# Side-chain replacements in a minibinder against a lipoprotein

Target lipoprotein: MVMNTLLRSVLVAALLMAGCARDVGEEFVGKWVDVTSEKNMLSIEHNGESFIIRDTRPELFGNGVKTRNYPALLTEGVLQVSNGVGTVNYAIDEATGKLSTGDTEYRRVK

Starting minibinder, 66 residues: SELAVVAQQVDQLETLLYFLMGKAAKNGGKLPPEEDRIFREAYAAGARLVKLRARLEEEEAARNNN

Here is the predicted structure of the unmutated complex.
Amino acid sequence: MVMNTLLRSVLVAALLMAGCARDVGEEFVGKWVDVTSEKNMLSIEHNGESFIIRDTRPELFGNGVKTRNYPALLTEGVLQVSNGVGTVNYAIDEATGKLSTGDTEYRRVK
Amino acid sequence: SELAVVAQQVDQLETLLYFLMGKAAKNGGKLPPEEDRIFREAYAAGARLVKLRARLEEEEAARNNN
């Protein structure tokens, strides 16, 4: 009796996990703006089986705006990017709905 | 090429400077003294590299006109 119930629970859990795999990372998709500087924006999109983060901000040493495109990998609910300086982890704070790298917070653009 | 290397270094310094600016914004506009010194030195280095980049672009344009 206990073995059959446990087996059914495992099978149901496996089916639920398989269904969720198609929506993994959807909570990241969209446009985000830095809460301390509205000129710093992210656009996060699907990129095949992974994601791409388009980071748009003013040039510090020029008069223009520059967009940097970073391929991102989703690992255990975190998007990871190597940006030439180091690895940046993007996570969503479930309590506030903000996207955070630990040093920078972004709010979703409506 | 030399121009490509310099342009890449300018981009890397901008990334670092934006990272430190974000950290300062979370800490009331301040960085610890060591990071503040790094910010000032990186900004100065970036400004010099931008001047070098401009000179290399002018040299490349001159070669292409000959």

The target site combines strand residues, including basic Arg57, Lys66 and Arg68 and nonpolar Val88, with loops bearing nonpolar Leu60, Phe61 and Val85 and acidic Glu59 and Asp103. All replacements are in the helical binder. Every structure and outcome here is computed, and none comes from an assay.

## 1. Positions 26 and 43

The first mutant changes lysine 26 to arginine in helix 1 and tyrosine 43 to tryptophan in helix 2. The starting design has no reliable pose from which to read contacts. When the pair is introduced, the predicted complex is tighter, and this mutant becomes the current lead.

Arg26 lies against target Gly102, Asp103 and Thr104, hydrogen bonding to the Asp103 backbone, while Trp43 covers target Leu60 and Phe61. Either replacement could be responsible.

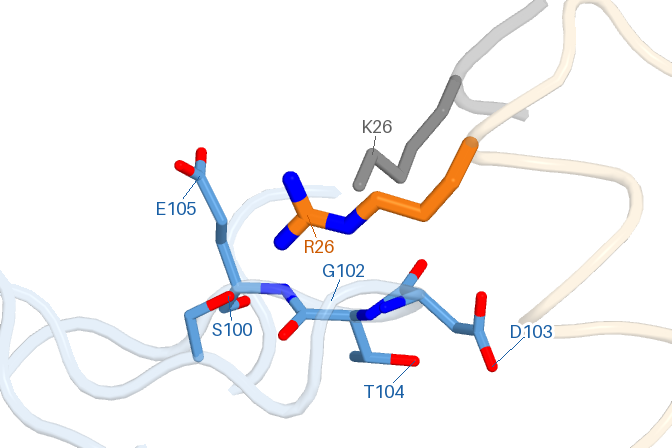
Lysine 26 to arginine, with the old side chain gray, the new one orange, and target residues including Gly102, Asp103 and Thr104 blue. In every panel, a dashed line is a polar contact in that particular model; the text goes by what most predictions agree on, which may be fewer bonds.

## 2. Position 18

Next is tyrosine 18 to phenylalanine in helix 1. The tyrosine touches target Arg57 and Leu60 and hydrogen bonds to the Pro58 backbone. This variant is predicted to leave the binder far better able to bind, and it is carried forward.

Phe18 keeps target Arg57 and Leu60 and adds Arg68, although binder Leu16 leaves target Val85. Burying the hydroxyl may cost more than its hydrogen bond repays.

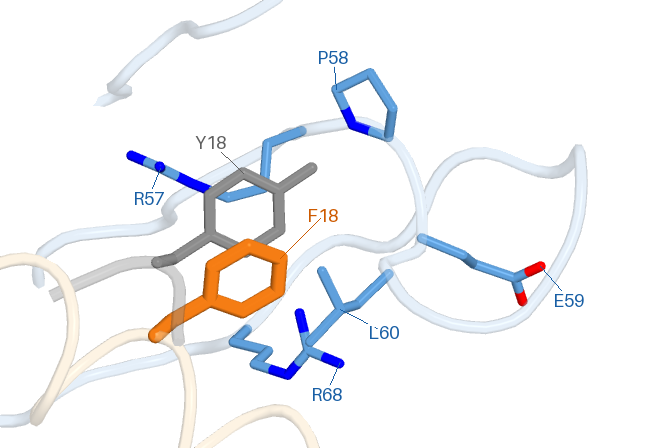
Tyrosine 18 to phenylalanine beside target Arg57, Pro58, Leu60 and Arg68.

## 3. Position 18

Phenylalanine 18 to aspartate replaces the ring resting on target Arg57, Leu60 and Arg68. In this binder, the replacement greatly reduces predicted binding, so Phe18 stays.

Asp18 forms a salt bridge with target Arg68, but neither it nor binder Trp43 touches target Leu60. The charge pair apparently cannot make up for the lost nonpolar packing.

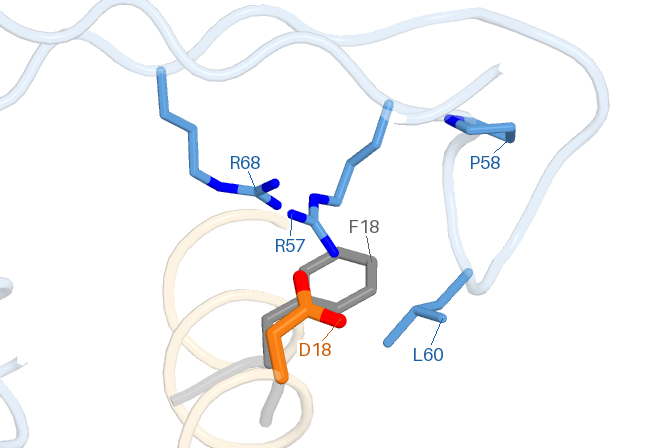
Phenylalanine 18 to aspartate near target Arg57, Leu60 and Arg68.

## 4. Positions 10, 18, 19 and 26

This mutant combines valine 10 to alanine, phenylalanine 18 to tyrosine, phenylalanine 19 to leucine and arginine 26 to glutamate. On the target, Val10 touches Phe61, Phe18 the Leu60 patch, Phe19 Val85, Gly86 and Val88, and Arg26 pairs with Asp103. The mutant is expected to bind far less avidly than the current lead and is dropped.

No reliable pose emerges. Smaller nonpolar groups, the restored hydroxyl and an acid facing target Asp103 could all contribute.

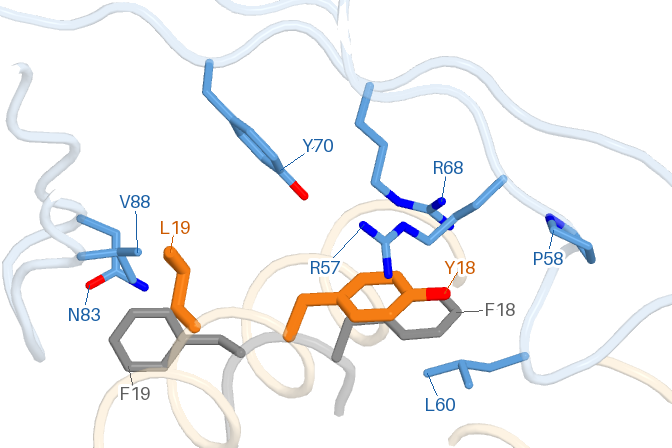
Phenylalanine 18 to tyrosine and phenylalanine 19 to leucine, with target Arg57, Leu60, Arg68 and Val88.

## 5. Position 18

Phenylalanine 18 to isoleucine exchanges the ring on target Arg57, Leu60 and Arg68 for a branched chain. When it is introduced, the modelled complex is about as tight, and the current lead stands.

Ile18 still meets target Arg57 and Leu60, though not Arg68. Nonpolar bulk seems to matter more here than aromaticity.

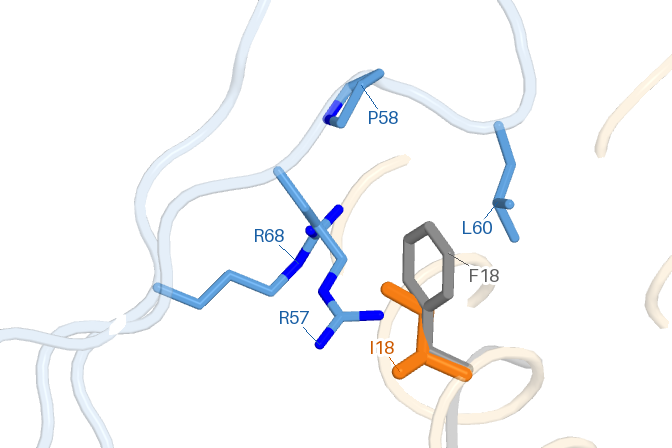
Phenylalanine 18 to isoleucine beside target Arg57, Leu60 and Arg68.

## 6. Position 18

Phenylalanine 18 to arginine puts a cation where the ring meets those same target residues. This variant is predicted to be less able to bind and is set aside.

Arg18 touches target Arg57 and Leu60 and hydrogen bonds to the Pro58 backbone, but nearby Arg57 and Arg68 probably repel it. Binder Thr15 also loses its hydrogen bond to target Arg68.

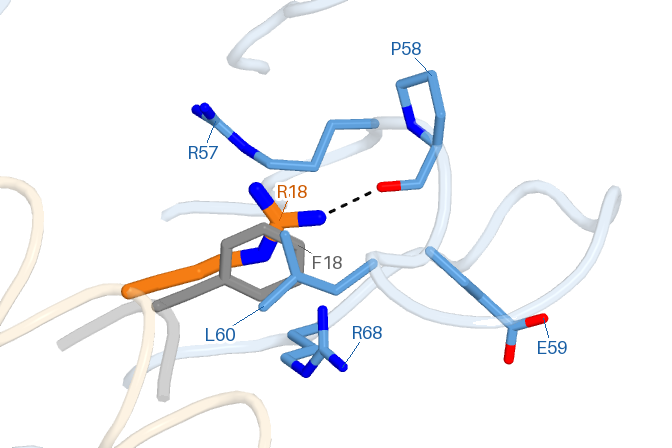
Phenylalanine 18 to arginine among target Arg57, Pro58, Leu60 and Arg68.

## 7. Positions 14, 17, 18 and 53

The replacements are glutamate 14 to aspartate, leucine 17 to phenylalanine, phenylalanine 18 to arginine and arginine 53 to glutamate. All four original residues contact the target's Leu60–Phe61 loop. Glu14 and Arg53 hydrogen bond to its backbone, and Glu14 also pairs with target Arg68. Together, the replacements sharply reduce computed binding, and none is kept.

The binder cannot be placed reliably. Arg18 is already unfavorable alone, and the shorter Asp14 may not reach both of the glutamate's partners.

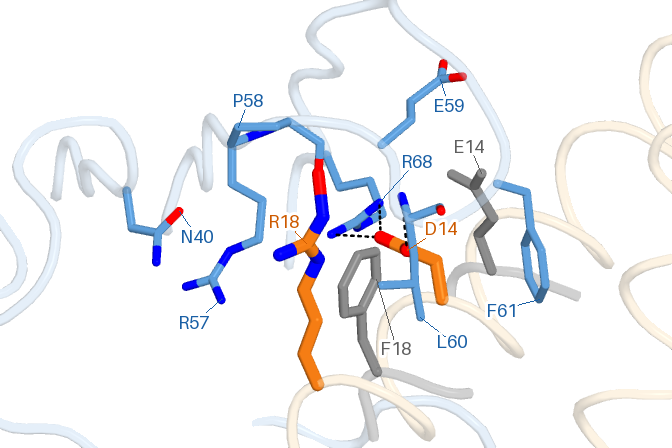
Glutamate 14 to aspartate and phenylalanine 18 to arginine, with target Arg57, Leu60, Phe61 and Arg68.

## 8. Positions 47 and 53

Helix 2 receives alanine 47 to leucine and arginine 53 to methionine. Ala47 grazes target Phe61, whose backbone accepts a hydrogen bond from binder Arg53. The mutant is expected to bind less avidly than the current lead, which stays.

Leu47 rests against target Phe61, but Met53 finds no lasting partner. The lost hydrogen bond may outweigh the added packing, though neither replacement is tested alone.

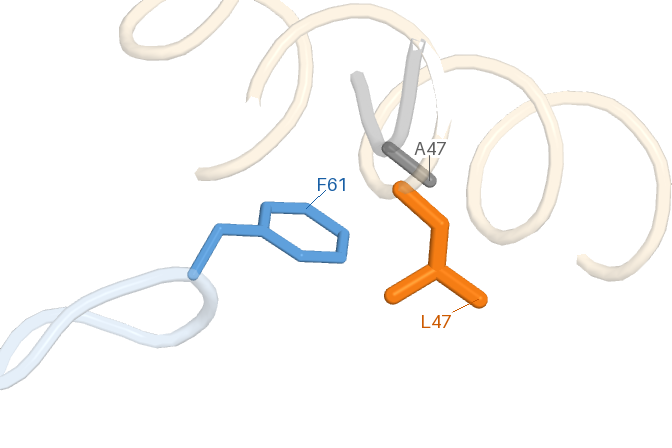
Alanine 47 to leucine beside target Phe61.

## 9. Position 11

Aspartate 11 to lysine reverses a helix 1 charge that forms salt bridges with target Lys66 and Arg68. When it is introduced, the predicted complex is far weaker, so Asp11 remains.

No dependable pose results, plausibly because attraction to this basic pair turns into repulsion.

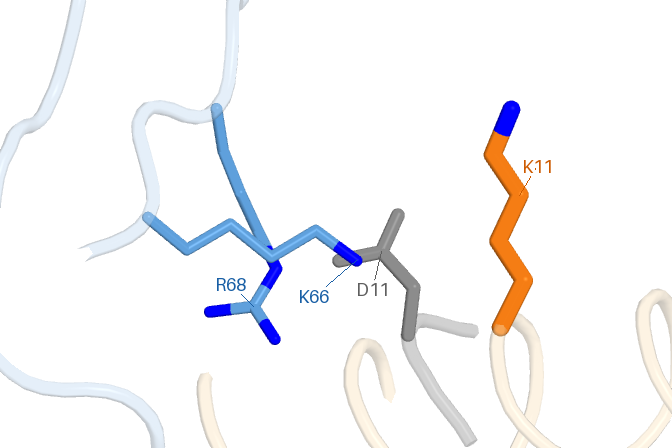
Aspartate 11 to lysine with target Lys66 and Arg68.

## 10. Positions 15, 18, 26 and 43

This mutant carries threonine 15 to glutamine, phenylalanine 18 to tyrosine, arginine 26 to lysine and tryptophan 43 to tyrosine. On the target, Thr15 hydrogen bonds to Arg68, Arg26 pairs with Asp103, and both rings touch Leu60. The variant is predicted to be much less able to bind and is discarded.

Gln15 hydrogen bonds to target Tyr70, but Lys26 lacks the salt bridge and Tyr43 reaches only target Phe61. Undoing the earlier retained replacements probably explains much of the loss.

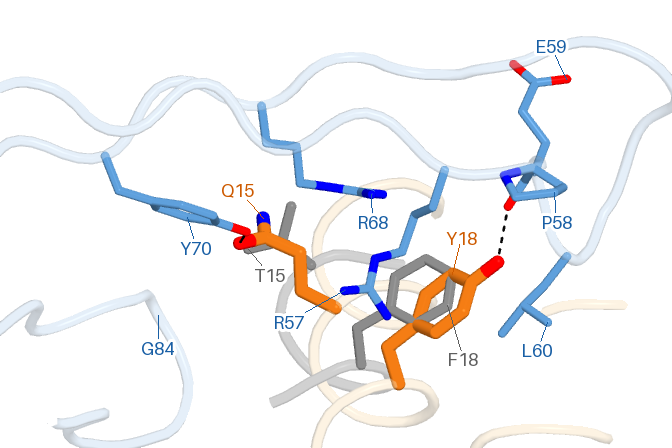
Phenylalanine 18 to tyrosine and threonine 15 to glutamine, with target Pro58, Leu60, Arg68 and Tyr70.

## 11. Position 26

Arginine 26 to lysine now comes alone. The arginine lies along target Gly102 and forms a salt bridge with Asp103. In this binder, the replacement strongly reduces predicted binding, so Arg26 stays.

Lys26 touches both target residues without the salt bridge, and binder Phe19 loses target Val88. Charge alone seems insufficient, and the reach and shape of the guanidinium group probably matter.

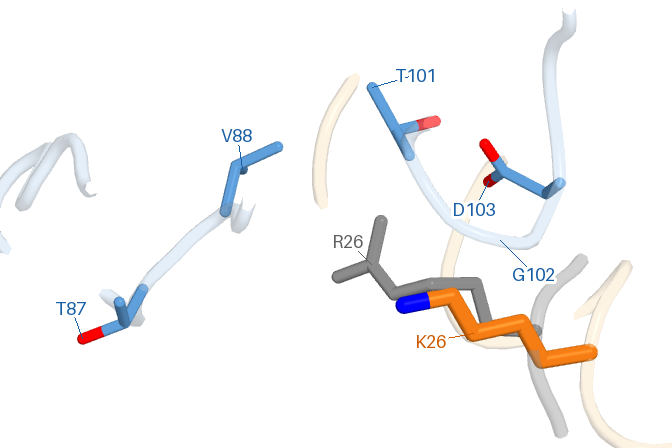
Arginine 26 to lysine near target Gly102 and Asp103.

## 12. Position 51

Lysine 51 to proline alters a helix 2 residue with no persistent target contact. The mutant is expected to bind more avidly than the current lead and takes its place.

Pro51 has no persistent contact either. Proline usually disrupts helices, and the contacts do not explain this gain.

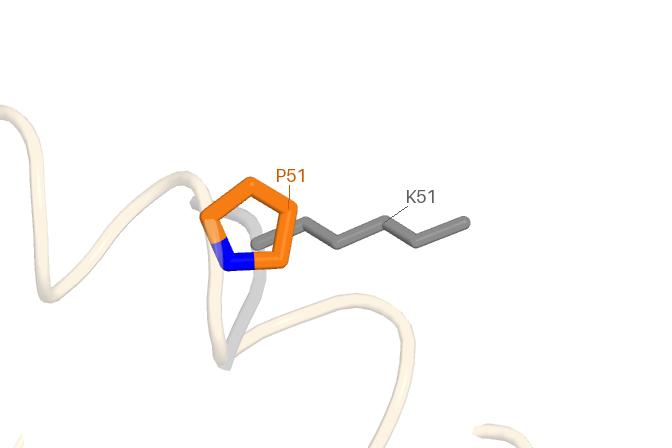
Lysine 51 to proline, with no target residue close enough to draw.

## 13. Position 22

Glycine 22 to asparagine adds a side chain where helix 1 just brushes target Asp103. When it is introduced, the modelled complex is much weaker, and Gly22 is retained.

Asn22 only skims target Asp103 and Thr104, while binder Phe19 loses target Asn83 and Val88. The extra bulk may keep the helix from seating closely.

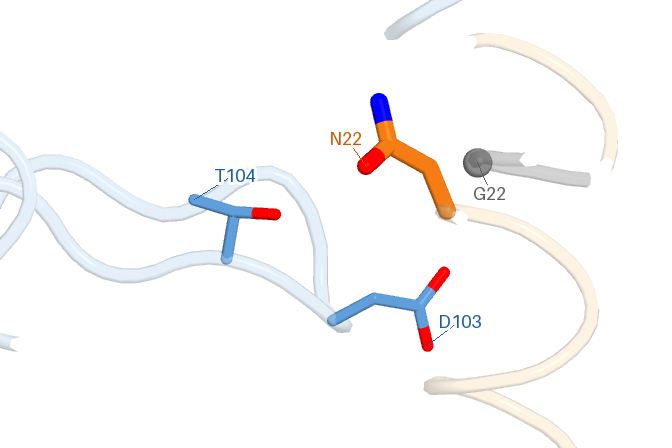
Glycine 22 to asparagine beside target Asp103 and Thr104.

## 14. Positions 15, 19, 47 and 50

The replacements are threonine 15 to isoleucine, phenylalanine 19 to tyrosine, alanine 47 to valine and valine 50 to glycine. On the target, Thr15 hydrogen bonds to Arg68, Phe19 touches Asn83 and Val88, and Val50 meets Phe61, which Ala47 grazes. This variant is predicted to be better able to bind and becomes the current lead.

Ile15 lies against target Arg68 and Asn83, and Tyr19 against target Val85, Gly86 and Val88. Val47 and Gly50 hardly reach target Phe61. Binder Met21 gains target Leu60, and binder Arg53 pairs with target Glu59. Broader helix 1 packing may help, but no single replacement can be credited.

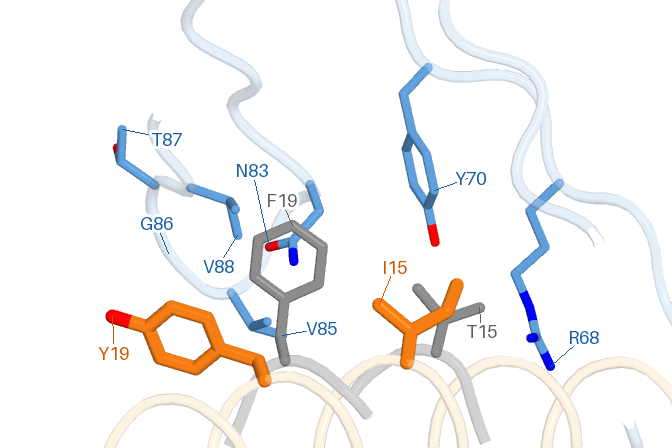
Phenylalanine 19 to tyrosine and threonine 15 to isoleucine, with target Arg68, Asn83, Val85 and Val88.

## 15. Position 19

Tyrosine 19 to glutamate replaces the ring covering target Val85, Gly86 and Val88. In this binder, the replacement reduces computed binding and is not kept.

Glu19 hydrogen bonds to target Asn83 instead, probably a poor exchange for covering the valines.

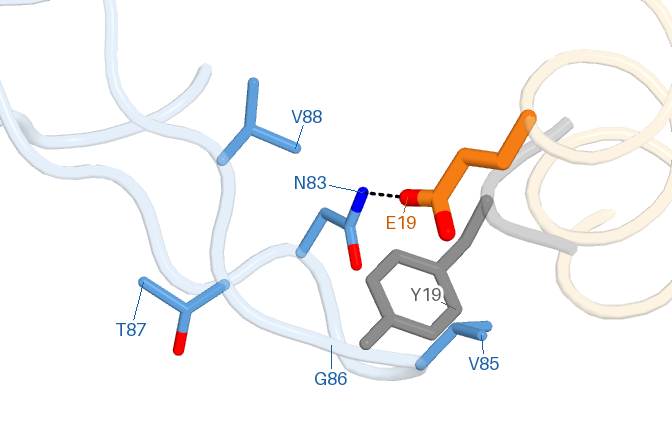
Tyrosine 19 to glutamate near target Asn83, Val85 and Val88.

## 16. Positions 18 and 53

This mutant pairs phenylalanine 18 to alanine with arginine 53 to glutamate. Phe18 touches target Arg57 and Leu60, while Arg53 engages target Glu59 and the Phe61 backbone. The mutant is expected to bind far less avidly than the current lead and is dropped.

Neither new residue holds a target contact. Alanine is probably too small, and Glu53 may be repelled by target Glu59.

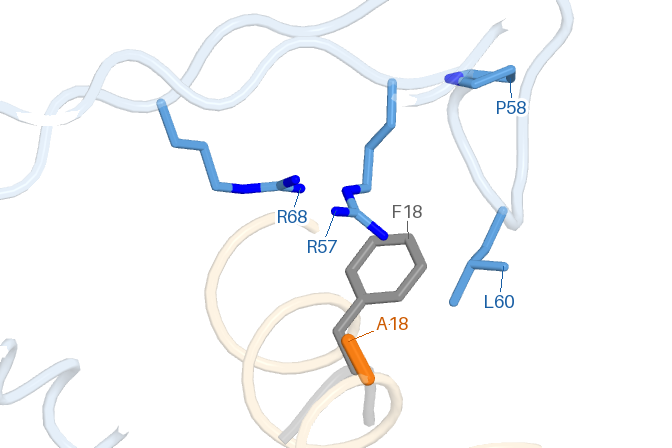
Phenylalanine 18 to alanine beside target Arg57, Leu60 and Arg68.

## The best design and what the target favors

Mutant 14 ranks best, with predicted binding far above the start. It carries Ile15, Phe18, Tyr19, Arg26, Trp43, Val47, Gly50 and Pro51.

Final sequence: SELAVVAQQVDQLEILLFYLMGKAARNGGKLPPEEDRIFREAWAAGVRLGPLRARLEEEEAARNNN

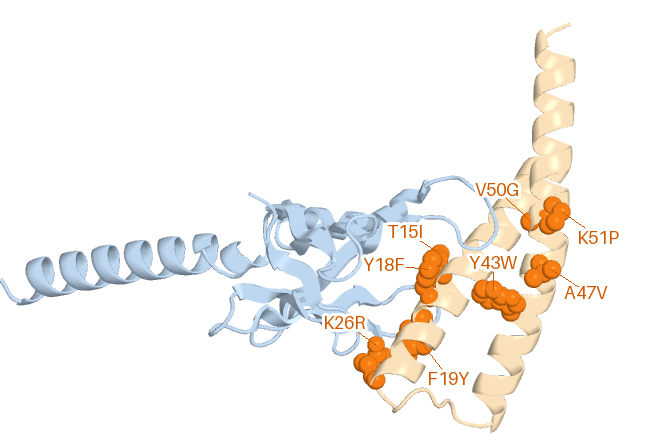
The final complex, with the target pale blue, the binder pale orange and side chains that differ from the start as orange spheres.

The predictions favor nonpolar cover for target Leu60 and Phe61, supplied by binder Val10, Leu17, Phe18, Met21 and Trp43. Position 18 suits phenylalanine or isoleucine, and position 19 an aromatic ring over target Val85 and Val88. Around this core they favor complementary charges: Asp11 facing target Lys66 and Arg68, Glu14 linking target Arg68 to the loop backbone, Arg26 at target Asp103 and, less certainly, Arg53 at target Glu59.

They disfavor tyrosine or a charge at binder position 18, lysine at 11 or 26, glutamate at 19, and asparagine in place of Gly22.